# Shaping an antibody Fv against a bacterial 2OG-Fe(II) oxygenase

Target, a bacterial 2OG-Fe(II) oxygenase or one domain of it: MVNVRQQWIMWSGQVSEDLIDAIIKEAGPTKNAETFNSQEEVRSSQVAWLTRVPWVLDMLYHYVDFANQAAFKANIYKKADIQYTEYHAEQKGHYGLHHDIDWNRNDGFDRKLSVTIQLSDPSDYEGGLFEFTEVESPEKDACKAKGTVLVFPSYLTHKVNPVTKGTRKSLVAWFEGPKWV

Starting antibody Fv: VH: QVQLLESGGKLVKPGGSLRLSCAASGFTFDDYFMIWIRQAPGKGLEWISYISLDGSSTIYADSLMGRFTISRDNAKNSLYLQMNSLRTEDTAVYYCARAEVLIRGGVALPLLLDHWGQGTLVTVSS VL: DIVMTQSPLSLPVTPGEPASISCRSSQSLLNYAGYNILEWYLQKPGQSPQLLIYLASNRASGVPDRFSGSGSGTDFTLKISRVEAEDAGVYYCMQQFFKPGTFGGGTKVEIK

This is the structural model for those sequences.
């Protein structure tokens, strides 16, 4: 039937191998991800922050700006936290159901649009699938393809299923704007 | 009724600079991505540069080596290409084209170049 | 960069007869969602290019039924079932799966 609103925008396999290698090199060593209560049941992953790397912000903003202007029309700034993430099977790497907005934030900003880039070849891991709950998830093979970019509103609930073999690598960023209205 | 009109093409010497303009009418300019494409005499088409709706994102062909800058002024319905350090191989007809966004089932697909201007000739010669 | 190879370079055609133009990409243009990211453009003599076909097989608005696109992956074909005088010009394929987008070298269709 008729779909009148895009819930997410995806570029399947878009980001080149050279650019992926540059992102991973920029990230360097990773550390365990931190959560409010540090519970492994909510999230188990290795992370490195790229928030202060301007060329990474510029590259991500290209996709986020496109998706926003073509579909979401959210009020956003060119301002984001940027994280490189590894999900290792040895740690049962995952991220349980969550959304990316802190509704209790009081500094005048909200996260508006989230972006992920799939950085690992699908053959390098098993499990680790990204899924939405409130909306139809992207087609699995397209979503897993190396270089796939996915942009979605930060309020959508999503997860990363446990990695059962190997390592899944991703880049994620949370673009901010004024509070949601 | 959609119209794109390029201007500014002329003869310049190697190493010179030139600014091309593309005036848009008959559609809502801010709703379209814009692209520059060139065609050397007797040759095929070459993609040059792309600019997003509000001008915040730009992409260039690697062959330009940072010598060209794309920009737009949505208040004036105008697209621009600033060309510096011109070389004889930059001799071409330069076209502007508007790009229609195509998204199906959430998948971003190619930008369709559904309307092109008439082109403006740039000649780089001693 | 992705190389787009067209054949033939020149195609003389008698009015009313079919024409067929081939385009080959150095890498597959079939994305993981099942779309072939391949377009066809026509540049008539003295004119700017115009969009004919997108996603390998979809006709652009106003393009006559005699034009059809086919193919998948690396090999694509544009067919004109009955060539008319107004179909003369240079035909270009273009890929936009990989950045930067790249055009084929062109096929000049001449009416005999």
């Amino acid at each position: 039937m008729v779909n009148v609103r895009q819930q997410w925008i995806m570029w399947s396999g878009q980001v080149s191998e050279d650019l992926i290698d540059a992102i991973i090199k920029e990230a360097g060593p990773t550390k365990n991800a931190e959560t409010f209560n540090s519970q492994e049941e909510v999230r188990s992953s290795q992370v490195a922050w790229l928030t202060r790397v301007p060329w990474v912000l510029d590259m991500l903003y290209h996709y986020v700006d496109f998706a926003n202007q073509a579909a979401f029309k959210a009020n956003i700034y060119k301002k984001a936290d940027i994280q490189y993430t590894e999900y290792h099977a040895e740690q049962k790497g995952h991220y349980g159901l969550h959304h990316d907005i802190d509704w209790n934030r009081n500094d005048g900003f909200d996260r508006k649009l989230s972006v992920t880039i799939q950085l690992s070849d699908p053959s390098d891991y098993e499990g680790g699938l990204f899924e939405f709950t409130e909306v139809e998830s992207p087609e699995k093979d397209a979503c897993k393809a190396k270089g796939t970019v996915l942009v979605f509103p930060s309020y959508l609930t999503h997860k990363v299923n446990p990695v059962t073999k190997g390592t899944r690598k991703s880049l994620v960023a949370w673009f901010e704007g004024p509070k949601w209205v | 009724q959609v119209q794109l009109l390029e201007s500014g093409g002329k003869l310049v010497k190697p190493g010179g600079s030139l600014r091309l303009s593309c005036a848009a009418s008959g559609f809502t300019f801010d709703d379209y991505f814009m692209i520059w494409i060139r065609q050397a005499p007797g040759k095929g088409l070459e993609w040059i540069s792309y600019i997003s709706l509000d001008g915040s994102s730009t992409i260039y062909a690697d062959s330009l080596m940072g010598r060209f800058t794309i920009s737009r002024d949505n208040a004036k319905n105008s697209l621009y290409l600033q060309m510096n350090s011109l070389r004889t191989e930059d001799t071409a007809v330069y076209y502007c084209a508007r790009a229609e966004v195509l998204i199906r089932g959430g998948v971003a697909l190619p930008l369709l170049l559904d309307h092109w201007g008439q082109g403006t000739l740039v000649t780089v010669s001693s | 960069d992705i190389v787009m190879t067209q054949s033939p370079l020149s195609l003389p055609v008698t009015p009313g007869e079919p024409a067929s133009i081939s385009c080959r990409s150095s890498q597959s243009l079939l994305n993981y969602a099942g779309y072939n990211i391949l377009e066809w453009y026509l540049q008539k003599p003295g004119q700017s290019p115009q969009l004919l076909i997108y996603l390998a097989s979809n006709r652009a608005s106003g393009v006559p039924d005699r034009f059809s696109g086919s193919g998948s992956g690396t090999d694509f074909t544009l067919k004109i079932s009955r060539v008319e005088a107004e179909d003369a010009g240079v035909y270009y394929c273009m890929q936009q799966f990989f950045k930067p987008g790249t055009f084929g070298g062109g096929t000049k269709v001449e009416i005999k």

The site on the target combines a helical face (Y61, H62, D65, F66, Q69 and A70), a short strand (I9, M10 and W11) with its flanking loops, and a patch around A142 and A145. At the start, the antibody's heavy chain (HC) meets the helix with all three CDR loops, while CDR-H3 also pairs with the strand. The light chain (LC) reaches the A142 patch and target H62. Residues are numbered sequentially along each chain, without an antibody numbering scheme.

All structures and binding outcomes here are computed, and none has been measured. Each variant is built from the incumbent, the best design so far, and compared with it.

## The helix and the neighboring strand

What does HC Y50I do to the starting design?

The variant ranks lower and is set aside. HC Y50, in CDR-H2, rests against target H62, whereas isoleucine finds no stable partner. The shorter, branched side chain probably cannot reach the histidine as the aromatic ring does.

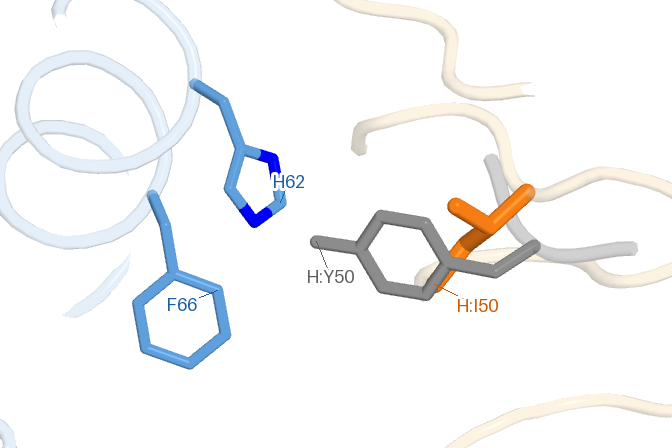
HC Y50I is shown with target H62 and F66, with the old side chain in gray, the new one in orange and target residues in blue. Throughout, dashed lines are the polar contacts of just the one model drawn; some don't hold up in repeat predictions, and the text doesn't count them.

How does HC S52T + V107E compare?

It scores far above the starting design and becomes the incumbent, so both changes carry forward. In CDR-H2, HC S52 hydrogen-bonds to target D65, while threonine bonds to Q69 instead. HC F33 also gains packing against Q69.

In CDR-H3, HC V107 only grazes target M10. Glutamate lies against target W11 and S12 and hydrogen-bonds to both the backbone and side chain of S12. Its length and polar tip appear well suited to this end of the strand, but neither change is tested alone, so the credit belongs to the pair.

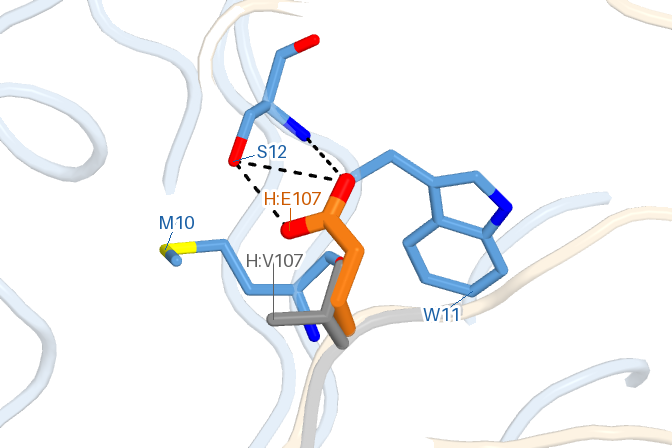
HC V107E is shown with target M10, W11 and S12.

What follows from LC K99F in CDR-L3?

The variant ranks about level, and the incumbent stays. LC K99 hydrogen-bonds to target H62 in the starting design, but has no lasting contact in the incumbent. Phenylalanine makes none either, which may be why exchanging a charge for a ring matters so little.

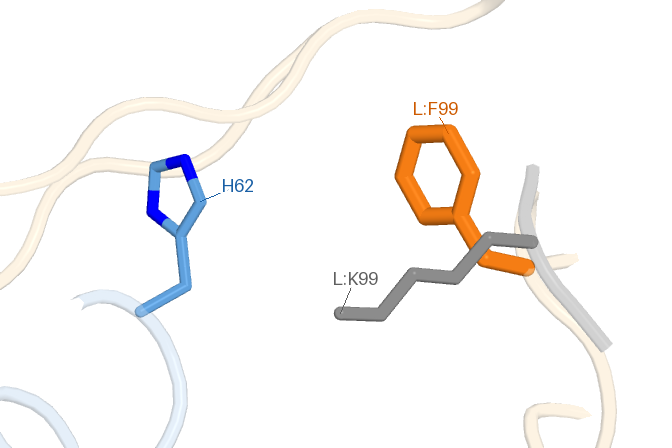
LC K99F is shown with target H62.

## CDR-H3 along the strand

Where does HC G106R place?

It comes out far behind in the prediction. HC G106 forms a backbone-to-backbone hydrogen bond with target M10. Arginine keeps it and adds a hydrogen bond to target Q7, packing on W8 and a salt bridge with E136, while the HC G105 backbone picks up target Q6.

However, HC I103 loses its packing on target Q6, and HC S57 loses its hydrogen bond to D65. A side chain here may shift the loop and the wider fit at a cost that the added contacts cannot repay.

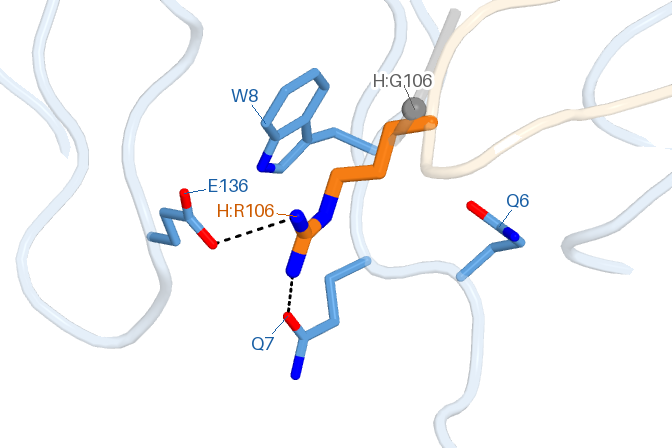
HC G106R is shown with target Q6, Q7, W8 and E136.

And HC G106P at the same position?

This variant ranks far lower, and the complex cannot be modelled with confidence. Proline restricts the backbone and lacks the amide hydrogen that glycine can donate. Either property could disturb the pairing with target M10, though no reliable structure is available to show it.

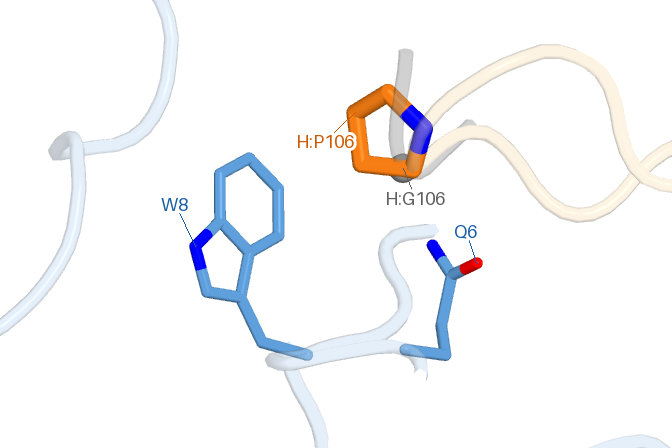
HC G106P is shown with target Q6 and W8.

## CDR-H1 and CDR-H2 on the helical face

How does HC F33W + S57Y fare?

The pair scores far below the incumbent. HC F33, in CDR-H1, packs against target F66 and Q69, but tryptophan sits against H62 instead. HC S57, in CDR-H2, hydrogen-bonds to target D65, whereas tyrosine merely brushes L19.

Packing also disappears between HC L53 and target Q69, HC E107 and target W11, and HC L111 and target F66. Such widespread losses suggest that the added bulk displaces the antibody, though the blame cannot be assigned to either change.

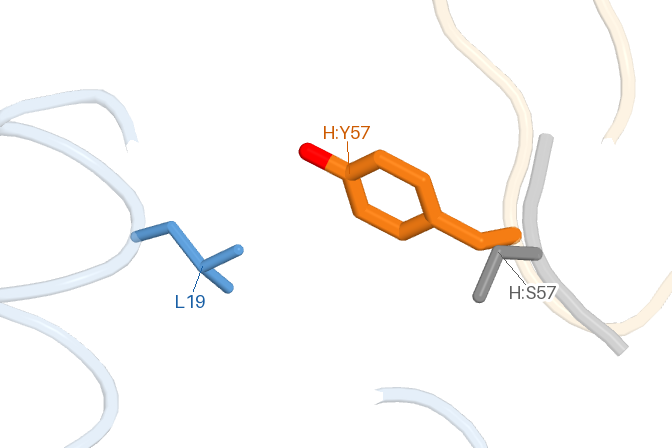
HC S57Y is shown with target L19, with the old binder laid onto the new pose.

## CDR-L1 between target S12 and A145

What is the effect of LC Y32R?

The two designs come out about even in the prediction. LC Y32 lies against target S12, D141, A142 and A145. Arginine keeps only S12 and A145 and forms no salt bridge with D141, so the contacts it gives up seem to be worth little.

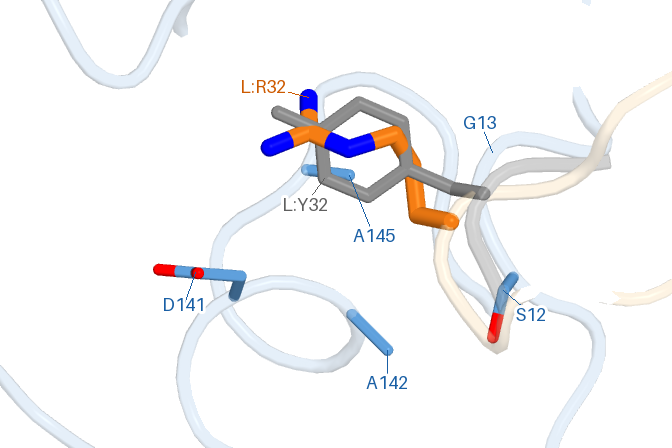
LC Y32R is shown with target S12, G13, D141, A142 and A145.

How does LC Y32F compare with the incumbent?

It scores about the same, and tyrosine stays. Phenylalanine packs against target S12, G13 and A145, leaving D141 and A142. Neither the tyrosine hydroxyl nor the exact set of residues under the ring appears to matter much.

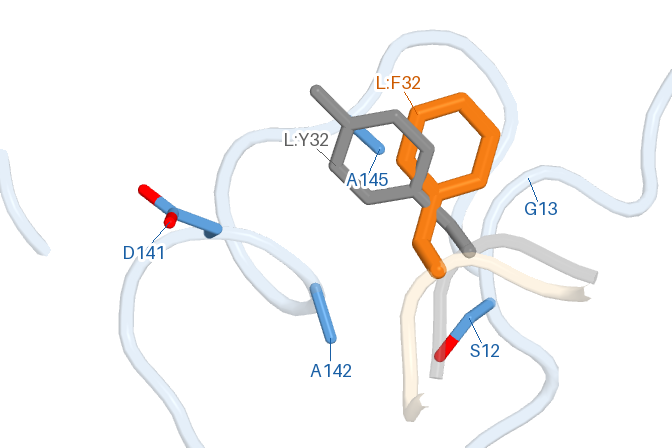
LC Y32F is shown with target S12, G13, D141, A142 and A145.

## The HC loops at Q69, D65 and the target strand

What happens with HC L53A + G106L?

The variant ranks far lower. In CDR-H2, alanine preserves the backbone hydrogen bond from HC L53 to target Q69 but loses the packing. Leucine at HC 106 keeps the backbone bond to target M10 and leans on W8.

As with arginine there, HC G105 gains a backbone bond to target Q6 while HC I103 loses its hold on that residue. HC E107 also stops packing on target W11 and S12. The resemblance suggests that this loop needs its glycine, although L53A may contribute to the drop.

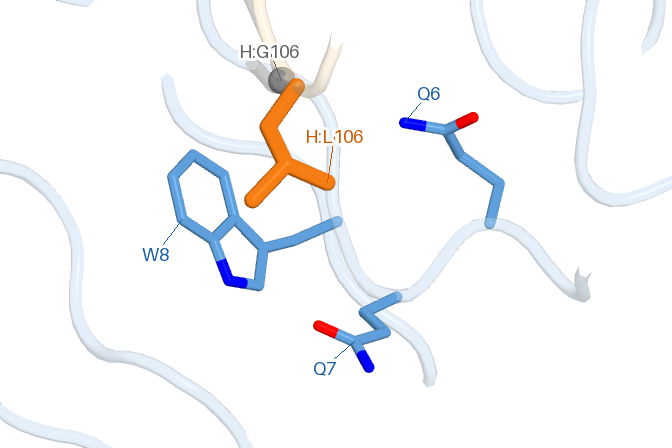
HC G106L is shown with target Q6, Q7 and W8.

Where does HC L53I stand on its own?

It ranks alongside the incumbent and is not adopted. Isoleucine retains both the backbone hydrogen bond and the packing with target Q69. A hydrophobic side chain of this size seems to serve with either branching pattern.

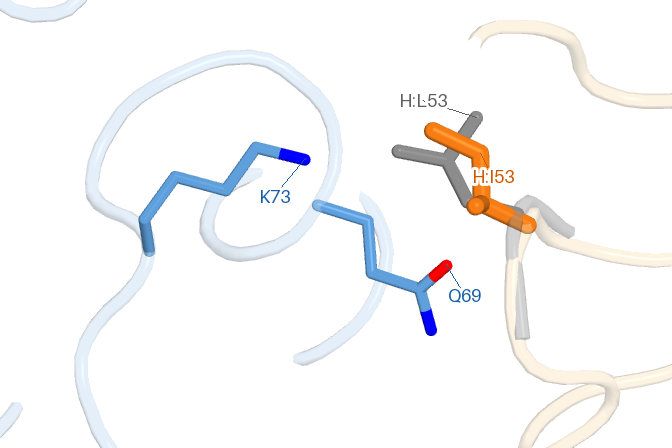
HC L53I is shown with target Q69 and K73.

What does HC S56N + I103S bring?

It falls far behind in the prediction, with no trustworthy placement on the target. In the incumbent, HC S56 hydrogen-bonds to target D65 and Q69, and HC I103 packs against target Q6 and I9. Asparagine lengthens a compact polar contact in CDR-H2, while serine removes hydrophobic surface from CDR-H3. Either or both could be responsible.

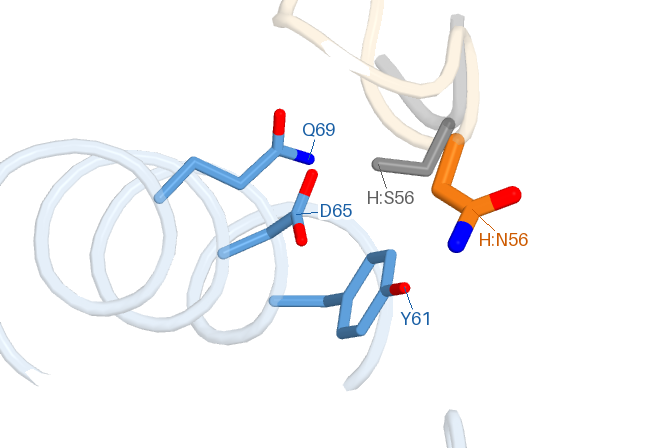
HC S56N is shown with target Y61, D65 and Q69.

How does HC S56L perform?

It scores below the incumbent. Leucine finds packing against target Y61 but cannot make the serine's hydrogen bonds to D65 and Q69. A small hydroxyl-bearing residue appears to suit these polar partners better than a larger hydrophobic one.

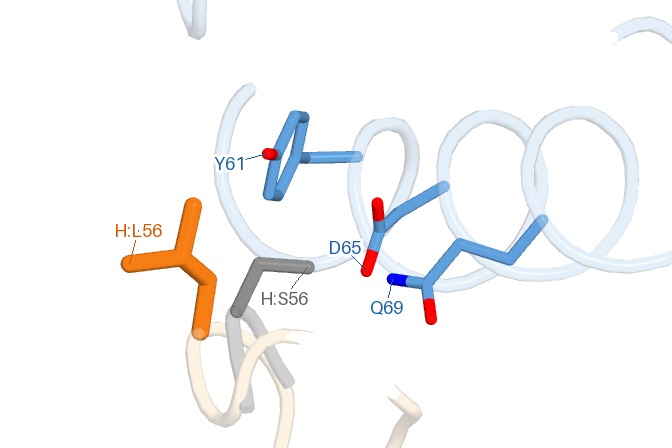
HC S56L is shown with target Y61, D65 and Q69.

## The LC loops at the edge of the site

What comes of LC K99H?

The ranking is essentially unchanged, so lysine stays. Like lysine and phenylalanine, histidine has no persistent contact with the target. Nearby, LC F97 gains packing on target Q14, without an evident benefit.

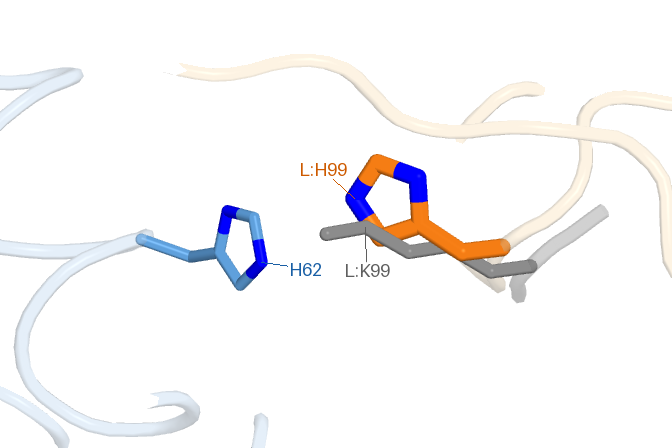
LC K99H is shown with target H62.

How does LC Y32G measure up?

It ranks higher and becomes the incumbent. The tyrosine's packing on target S12, D141, A142 and A145 gives way to a backbone-to-backbone hydrogen bond with S12, and LC F97 packs on target Q14.

Removing the side chain may let CDR-L1 approach or bend enough to make that bond, which tyrosine, arginine and phenylalanine all lack. The Q14 contact is probably insufficient by itself, since it also appears with LC K99H.

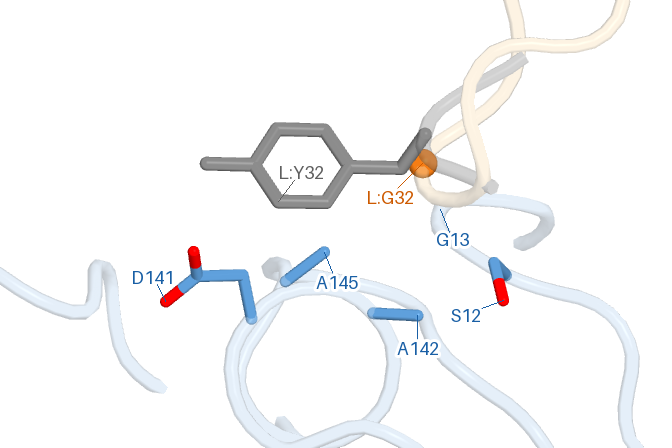
LC Y32G is shown with target S12, G13, D141, A142 and A145.

What does LC I37L do in CDR-L1?

It comes out ahead in the prediction and is kept. Neither isoleucine nor leucine holds a steady contact with the target, so contacts do not explain the gain. An effect on the loop's own packing is possible.

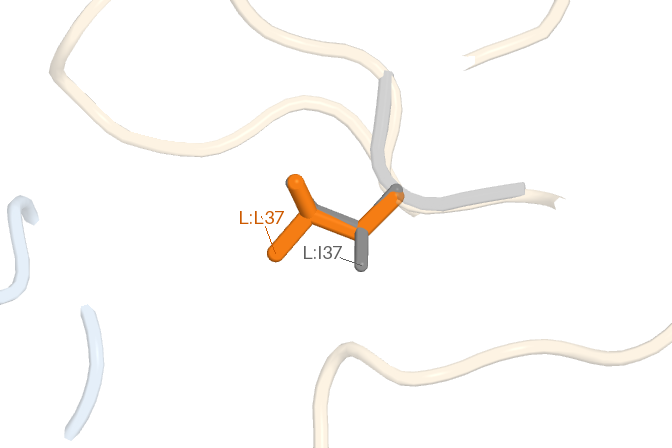
LC I37L is shown, with no target residue close enough to be drawn.

## The resulting design and what the target wants

The best design carries HC S52T + V107E and LC Y32G + I37L. It ranks far above the start, and its predicted interface is confident.

Final sequence: VH: QVQLLESGGKLVKPGGSLRLSCAASGFTFDDYFMIWIRQAPGKGLEWISYITLDGSSTIYADSLMGRFTISRDNAKNSLYLQMNSLRTEDTAVYYCARAEVLIRGGEALPLLLDHWGQGTLVTVSS VL: DIVMTQSPLSLPVTPGEPASISCRSSQSLLNGAGYNLLEWYLQKPGQSPQLLIYLASNRASGVPDRFSGSGSGTDFTLKISRVEAEDAGVYYCMQQFFKPGTFGGGTKVEIK

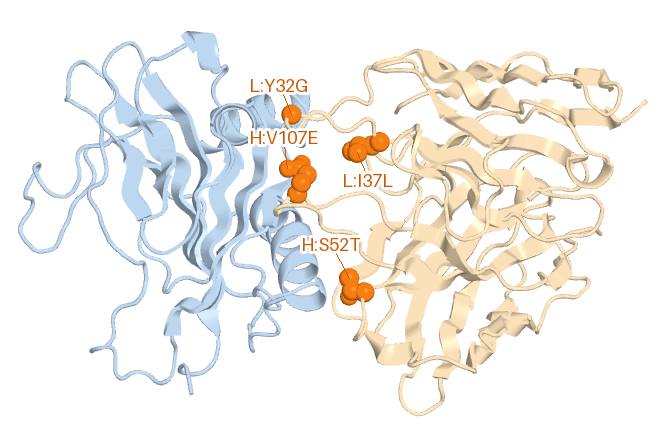
The whole final complex is shown with the target in pale blue, the binder in pale orange and side chains that differ from the start as orange spheres.

On the target helix, the predictions favor small polar residues beside hydrophobic packing. HC S56 and S57 hydrogen-bond to target D65, while HC T52, L53 and D54 gather around Q69, with isoleucine also acceptable at HC 53. HC F33, V101 and L111 cover target F66, and HC I59 meets H62. Tyrosine is preferred to isoleucine at HC 50, although it has no steady contact in the final model.

Along the target strand, the predictions favor backbone pairing. HC G106 and A108 bond to M10, HC I103 packs against Q6 and I9, and HC E107, introduced together with T52, engages W11 and S12. In the LC, G32 adds a backbone bond to target S12 and F97 meets Q14. Leucine is favored at LC 37, while LC 99 tolerates each residue tried.

The modelled results argue against replacing HC G106, placing leucine at HC 56, enlarging HC 33 and 57 together, or combining HC S56N + I103S. At both HC 106 and LC 32, glycine with a backbone hydrogen bond is predicted to serve better than a large side chain that touches more of the target.